# Designing a nanobody against a folate pathway kinase

An aspartate sits on a strand of the target, 2-amino-4-hydroxy-6-hydroxymethyldihydropteridine diphosphokinase from Gammaproteobacteria, in a site bordered by helices and loops. The binder facing it is a nanobody of 119 residues. Every structure and change in binding described here is a computational prediction, not an experimental observation.

Target sequence: MIVYLGVGSNIDADHHINIAKQAIQTYYPSSQFSRTFESEAVGFVGDNFLNLVAEIETSTPLEQLIEDIKHLEDQLGRVRGGEKFSSRTIDIDILLYGDLICEKPIVLPRDEILENAYVLWPLSEMRPLLKVPGSNQTYSQKWQAFNKDSQKIVPLDKNG

Starting nanobody: QVQLVESGGGVVQPGRSLRLSCAASGFDVSRYDMGWYRQAPGKQRELVAYIDSYRGEIRYADSVKGRFTISRDNSKNTMYLQMNSLKPEDTAVYYCARVDRFGPGLAYWGQGTQVTVSS

Predicted structure:
Amino acid sequence: MIVYLGVGSNIDADHHINIAKQAIQTYYPSSQFSRTFESEAVGFVGDNFLNLVAEIETSTPLEQLIEDIKHLEDQLGRVRGGEKFSSRTIDIDILLYGDLICEKPIVLPRDEILENAYVLWPLSEMRPLLKVPGSNQTYSQKWQAFNKDSQKIVPLDKNG
Amino acid sequence: QVQLVESGGGVVQPGRSLRLSCAASGFDVSRYDMGWYRQAPGKQRELVAYIDSYRGEIRYADSVKGRFTISRDNSKNTMYLQMNSLKPEDTAVYYCARVDRFGPGLAYWGQGTQVTVSS
């Protein structure tokens, strides 16, 4: 099963992104990563975010994978609410689980893939021929149609 | 297009109850993490209650556990905060928010509703 993960951080983000990539590679040795992208915090005063998409291969069922990813976030020092309102040490979300379309145990595909440049750009660049589940359109076609002026985001080169 | 409208705030005596509502439009509340936050004068905005989009798991700040209940009515696209046994320390502006789990922001907030608990 090919799975896509969204990864993000805005606290010491270069460091936390790097340790997340290392941890993902340790647990999923065939993992591959998009370029890292930088965007300004929206809706609060905070440091810039770094985001990327990871591709992993696993035989783990979706329900167990959700729990495995949650434990990985906790190991990486994720703060869930509390301290700083919107500060994120590290977040790792399952974006796609193969071509599965479901409402439970979580909604897949995630809506943020098509709504947010910090997911759509890295995914479409990484896998331009990948089709949106249930559609004949590719993520590259979705990125071409995306209103790029609606969100401020820039790629980083060779940080990893 | 995404809009969150809070209502139900007011001035109440200690020990009384209020129910806050957050009417959402432009998105389905069941598909996103949602939260109630509050900000007292001179303090940072803090999480009060949170409902997860994965399994609907609910989390409360320790200071409100047992007194506050978050819920949502998906047919009305509305989130609620039932606040019982209100204390003066609950005085704050209360905000509902759509929470972006791994992205750059909490881009979607309501304007807030004032809750004042005073004798």

Residues are numbered sequentially along each chain, not by an antibody scheme. The aspartate is target D93, and it forms a salt bridge with R101 in CDR3, the binder's third recognition loop. CDR1 lies against target D111 and E115, while CDR2 reaches target E67 and K70. Each candidate makes substitutions in the parent sequence, meaning the best binder so far.

1. What happens with R55K in CDR2 and G103E and G105L in CDR3? Binder R55 forms a salt bridge with target E67, and both glycines graze target F49. Computed binding goes down sharply. No reliable pose emerges to explain why, though larger side chains may crowd a loop that bends at its glycines.

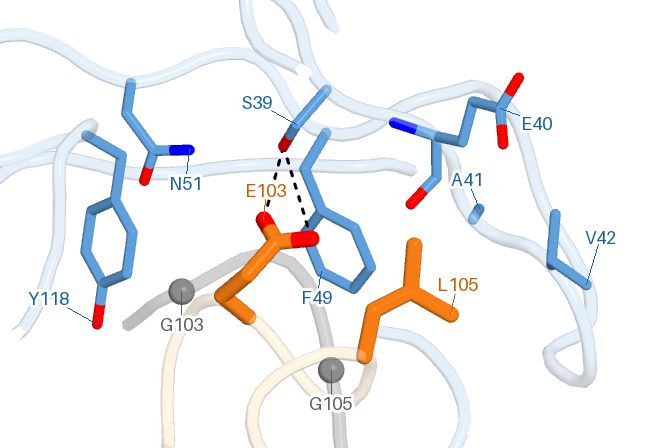
G103E and G105L near target V42, F49 and N51, with old side chains gray, new ones orange and target residues blue. Only one of the repeated predictions is pictured each time, with dashes for its possible hydrogen bonds; the text counts only contacts that most of the models share.

2. How does the starting sequence respond to R59Q, R101N and L106H? Binder R59 in CDR2 has no steady partner, while in CDR3, R101 pairs with target D93 and L106 brushes target V42. The substitutions are predicted to impair binding, and the pose is uncertain. Losing the positive charge beside the aspartate is a plausible cause, but it is not tested alone.

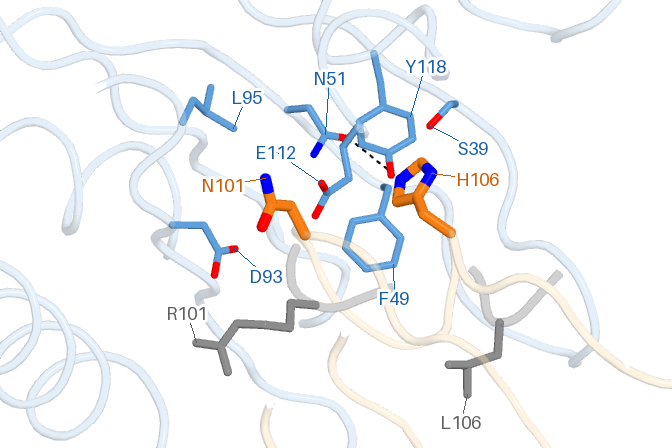
R101N and L106H near target F49, D93 and Y118.

3. What do R55Y, V99I and P104G do together? Binder R55 pairs with target E67; in CDR3, V99 grazes target R88, and P104 rests against target S39, F49 and Y118. The modelled interaction gets stronger, and this candidate becomes the parent sequence. Binder Y55 lies along target K70 and hydrogen bonds to target E73, I99 meets target F85, and the G104 backbone bonds to target N51. The tyrosine may suit the helix surface and the glycine may free the loop, but the credit cannot be divided.

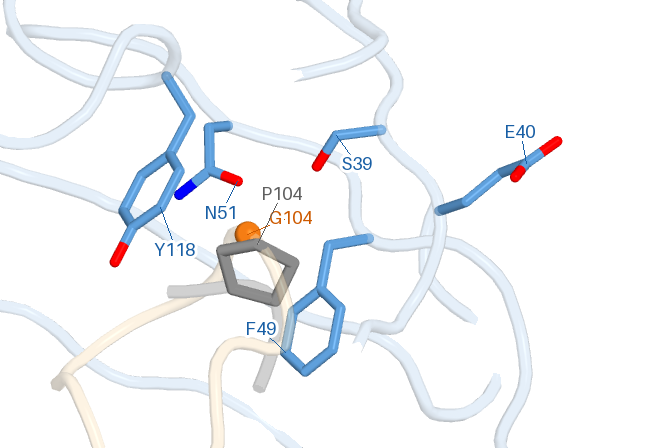
P104G near target S39, F49, N51 and Y118.

4. How do I99A, F102R and G104S affect CDR3? Binder I99 touches target F85, F102 nestles among target D91, D93, L95, Y118 and V119, and G104 bonds to target N51. Computed binding goes down steeply. The complex is too uncertain to supply new contacts, so any of the three could be responsible.

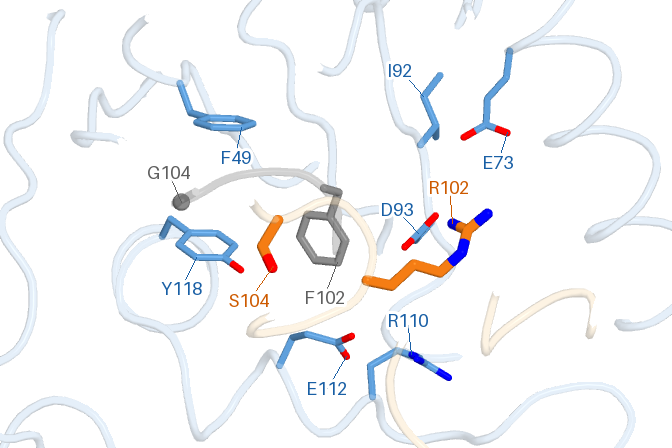
F102R and G104S, laid onto the parent's pose, near target F49, D93 and Y118.

5. What if I99A and F102R come with G103M instead? Binder G103 makes a backbone hydrogen bond to target Y118. The modelled interaction gets weaker. Binder A99 still reaches target F85, R102 forms a salt bridge with target D93, and M103 touches target G8 and D91. However, binder R98 loses its salt bridge to target E115, so the new contacts may come at the expense of others along the loop.

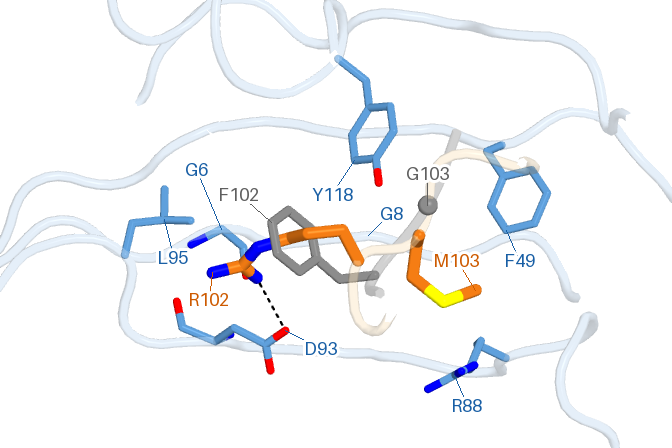
F102R and G103M near target G6, G8, D93 and L95.

6. Where do R59T, R101F and F102Y lead? Binder R59 skims target R80, R101 pairs with target D93, and F102 occupies the pocket by target L95 and Y118. This set is predicted to impair binding severely and yields no dependable pose. As in candidate 2, position 101 loses its charge, which may matter, although both candidates also change position 59.

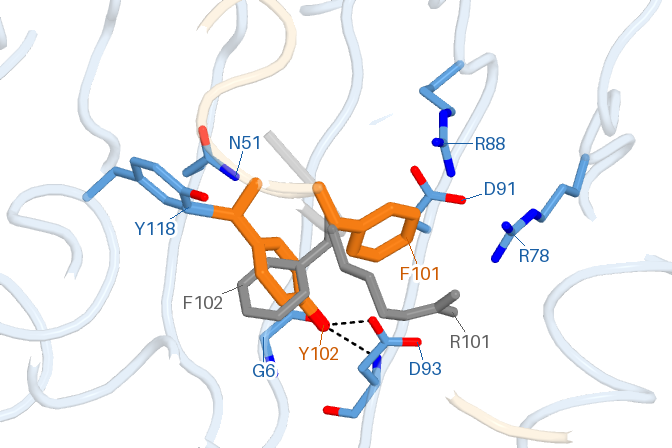
R101F and F102Y near target D91, D93 and Y118.

7. What does F102K do alone? The binder's ring touches both nonpolar target residues, L95 and V119, and acidic ones, D91, D93 and E112. Computed binding goes up greatly, and the substitution is carried forward. Binder K102 forms a salt bridge with target D93 and keeps the backbone bond to target N51. The pose shifts, and binder R101 leaves both that aspartate and the like charge of target R110. A slender, positive side chain probably suits this acidic pocket better than the ring does.

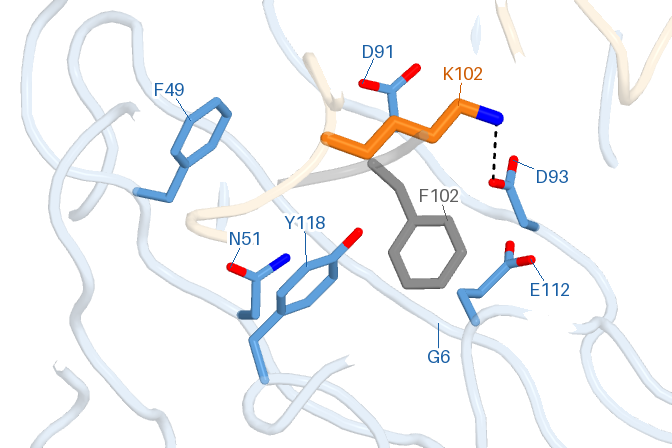
F102K near target N51, D91, D93 and E112.

8. How do S53E and Y54Q in CDR2 fare with D100I in CDR3? Binder S53 hydrogen bonds to target R110, Y54 lies against target I94, I106 and R110, and D100 bonds to target N116 and Y118. The modelled interaction gets much weaker. No trustworthy pose results, but replacing these hydrogen bonding groups and an aromatic ring together probably removes too much support.

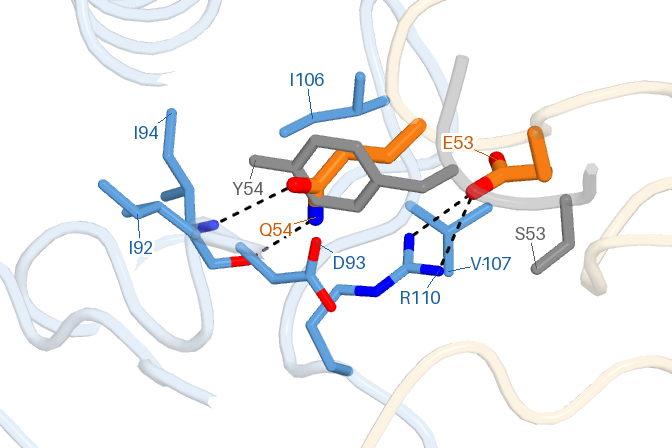
S53E and Y54Q near target I94, I106 and R110.

9. What follows from Y50D, Y54V and G105Y? In CDR2, binder Y50 touches target F85 and Y54 bonds to the backbone of target I94, while G105 in CDR3 only brushes target V42 and Y118. Computed binding goes down by a wide margin, with no settled pose. The loss of binder Y54, shared with candidate 8, is one suspect, since valine offers neither its reach nor its hydroxyl.

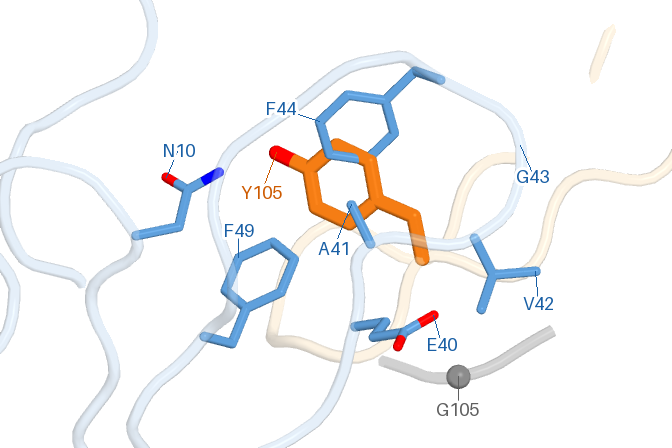
G105Y, laid onto the parent's pose, near target V42, F44 and F49.

10. And if G105Y accompanies Y32R and Y55D? Binder Y32 in CDR1 hydrogen bonds to target E115, and Y55 contacts target K70, E73 and R88. The combination is predicted to impair binding greatly. Binder R32 gains salt bridges to target D111 and E115, and Y105 meets target V42, but D55 finds no steady partner and binder E57 loses target K70. The losses along that helix may outweigh the new charge pairs.

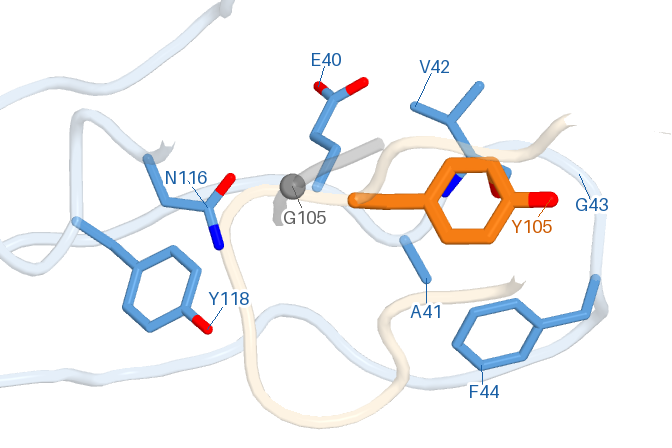
G105Y near target V42, N116 and Y118.

11. Does K102R, which keeps the charge, make a difference? Binder K102 lies against target D91 and pairs with target D93. The modelled interaction gets weaker, so lysine stays. Arginine forms salt bridges with both aspartates and hydrogen bonds to the target backbone, so its own contacts do not explain the result. Its bulk may displace the rest of CDR3, as binder R101, G104 and A107 lose contacts with target F44, S39 and V42, respectively.

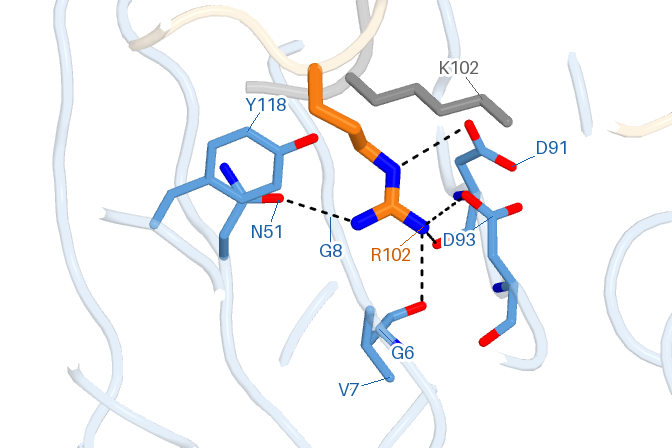
K102R near target G6, N51, D91 and D93.

12. What comes of R59P, K102G and L106K? Binder R59 now touches target F85 and sits near the like charge of target R88, K102 pairs with target D93, and L106 meets target Q151. Computed binding goes up, and all three enter the parent sequence. In a shifted pose, binder G102 bonds to target D93 through its backbone, K106 rests on target V42, and P59 has no steady contact. Binder R31 and Y32 also gain contacts. Reduced repulsion or a closer fit of the loop could explain the gain, but no substitution is isolated.

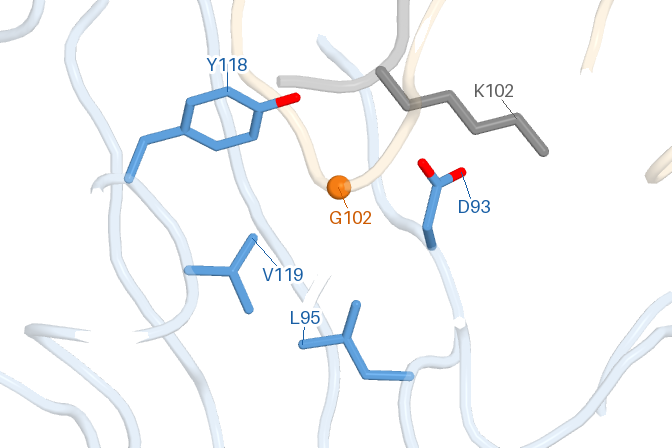
K102G, with the old binder laid onto the new pose, near target D93, L95 and Y118.

13. How do Y32H, E57D and G103N play out? Binder Y32 lies against target D111, E112 and E115, E57 pairs with target K70, and the G103 backbone bonds to target N51. They are predicted to impair binding heavily. Binder H32 retains only target D111, D57 scarcely reaches target K70, and N103 contacts target G8, F49 and D91 instead. Shorter side chains at 32 and 57 may lack the necessary reach, despite their related chemistry.

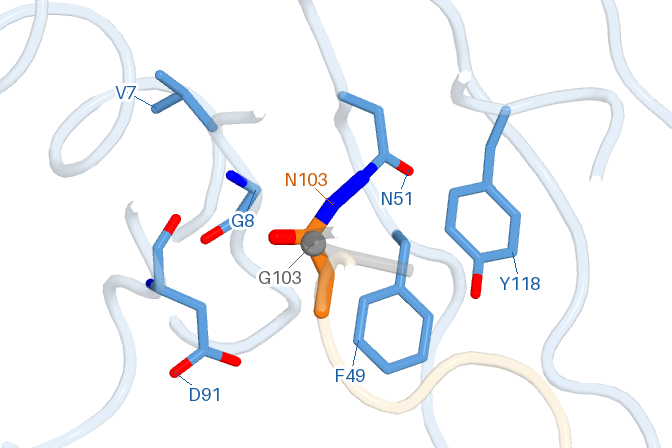
G103N near target G8, F49, N51 and D91.

14. What is the effect of G102R, G104P and K106L? The backbones of binder G102 and G104 bond to target D93 and R88, respectively, and K106 touches target V42. The modelled interaction gets far weaker. Binder R102 pairs with target D93 and E112, P104 returns to target S39, F49 and Y118, and L106 makes only glancing contact. Meanwhile binder R31 and Y32 lose their recent gains, suggesting that a bulkier, stiffer CDR3 compromises the fit of CDR1.

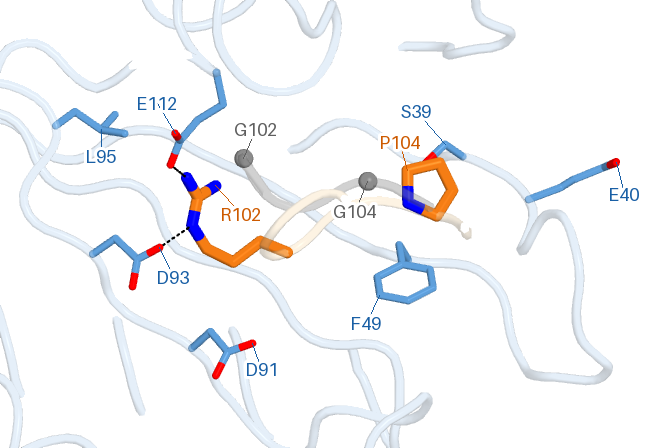
G102R and G104P, with the old binder laid onto the new pose, near target F49, D93 and E112.

15. What if G104P and K106L come with I99G, leaving position 102 alone? Binder I99 now only grazes target R88. Computed binding goes down. Binder G99 brushes target F85, P104 sits as in candidate 14, and the same CDR1 contacts disappear. The repetition points toward the shared substitutions, without separating the proline from the leucine.

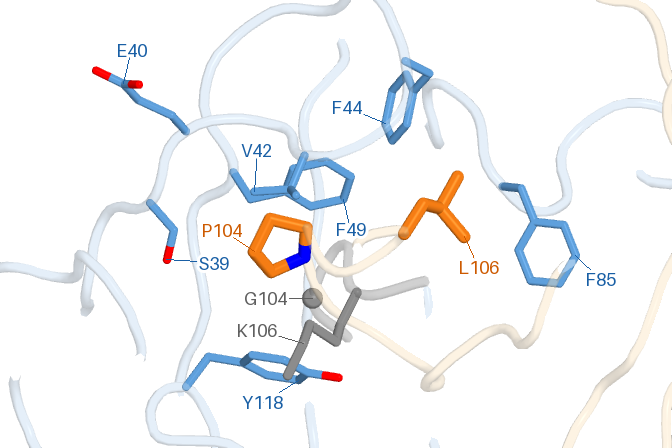
G104P and K106L near target S39, V42, F49 and Y118.

16. How does the parent sequence take Y50V, Y55R and R98N? Binder Y50 now has no steady partner, Y55 contacts target I66, K70 and E73, and R98 in CDR3 pairs with target E115. The modelled interaction gets much weaker. The pose shifts, with binder V50 touching target F85 and N98 left unpaired. Binder R55 forms salt bridges with target E73, D91 and D93 but approaches the positive target R78 and R80. That repulsion or the lost bridge at 98 could be responsible.

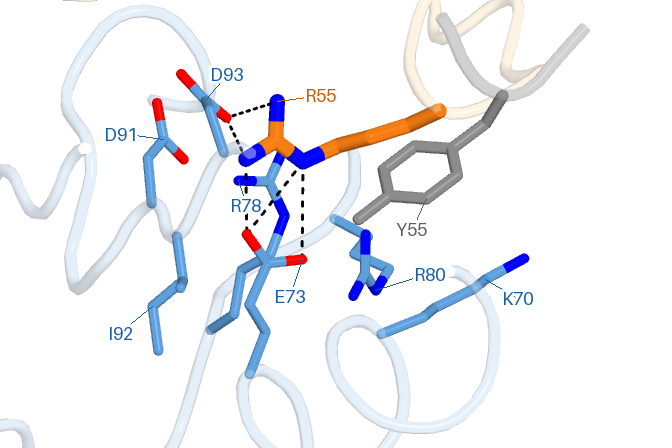
Y55R near target E73, R78, R80, D91 and D93.

17. What does R98T do by itself? The arginine's partner is target E115. This single substitution is predicted to impair binding greatly. Threonine makes no lasting contact, the pose shifts, and binder R31 and Y32 lose contacts with target V107, R110 and E112. The salt bridge probably helps orient the whole nanobody, and its loss could also account for candidate 16.

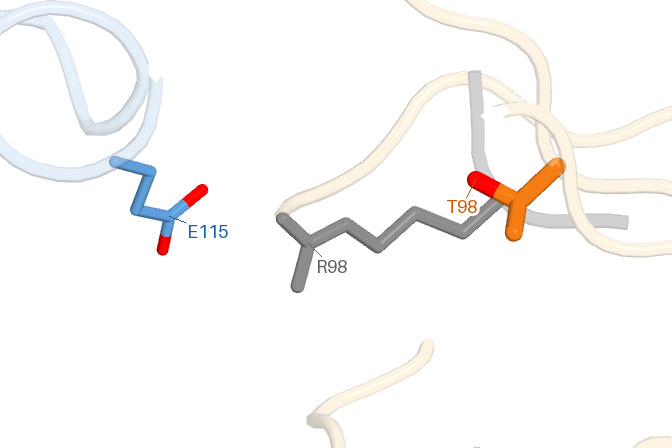
R98T beside target E115.

18. What happens with Y32T, R98G and K106S? Binder Y32 and R98 both engage target E115, and K106 lies on target V42. Computed binding goes down sharply, and the nanobody cannot be placed with confidence. This fits the cost of losing binder R98 alone, though the other substitutions may contribute.

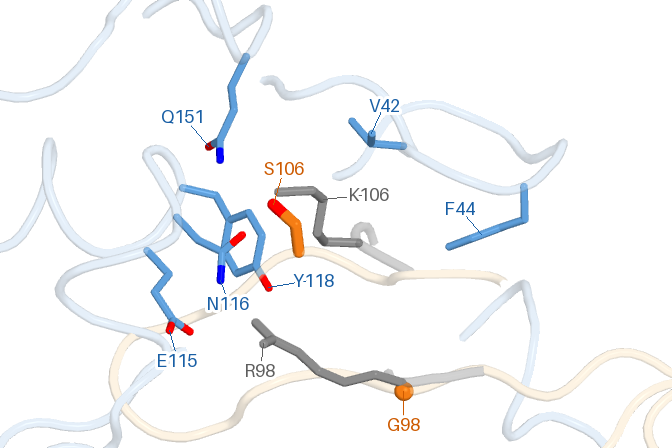
R98G and K106S, laid onto the parent's pose, near target V42, F44 and E115.

The best design is candidate 12, which carries R55Y, R59P, V99I, F102G, P104G and L106K relative to the start. Its predicted binding is far stronger, and its interface is modelled with confidence.

Final nanobody: QVQLVESGGGVVQPGRSLRLSCAASGFDVSRYDMGWYRQAPGKQRELVAYIDSYYGEIPYADSVKGRFTISRDNSKNTMYLQMNSLKPEDTAVYYCARIDRGGGGKAYWGQGTQVTVSS

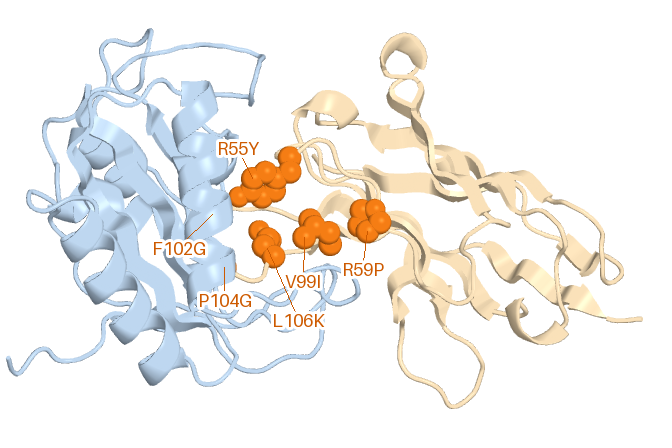
The final complex, with the target pale blue, the binder pale orange and side chains that differ from the start as orange spheres.

The predictions favor a binder that meets this acidic site with well placed positive charges. The clearest case is binder R98 against target E115. Binder R101 pairs with target D93 and binder R31 with target E103 and D111, although neither is tested alone. Tyrosines at binder positions 32, 54 and 55 combine broad contact with hydrogen bonds, and glutamate at 57 reaches target K70; the support for these comes from combined substitutions. The binder's framework adds Y37, R45 and W109 against target F85.

In CDR3, the predictions favor glycines from 102 to 105, whose backbone bonds to target D93, N51, R88 and V42. At binder position 102, lysine is preferred to phenylalanine or arginine, and glycine does better still in the company of P59 and K106. The changes to avoid, as modelled, are removing binder R98, shortening the contacting tyrosines, and adding bulk or proline to the glycine stretch, even where the new residue gains contacts of its own.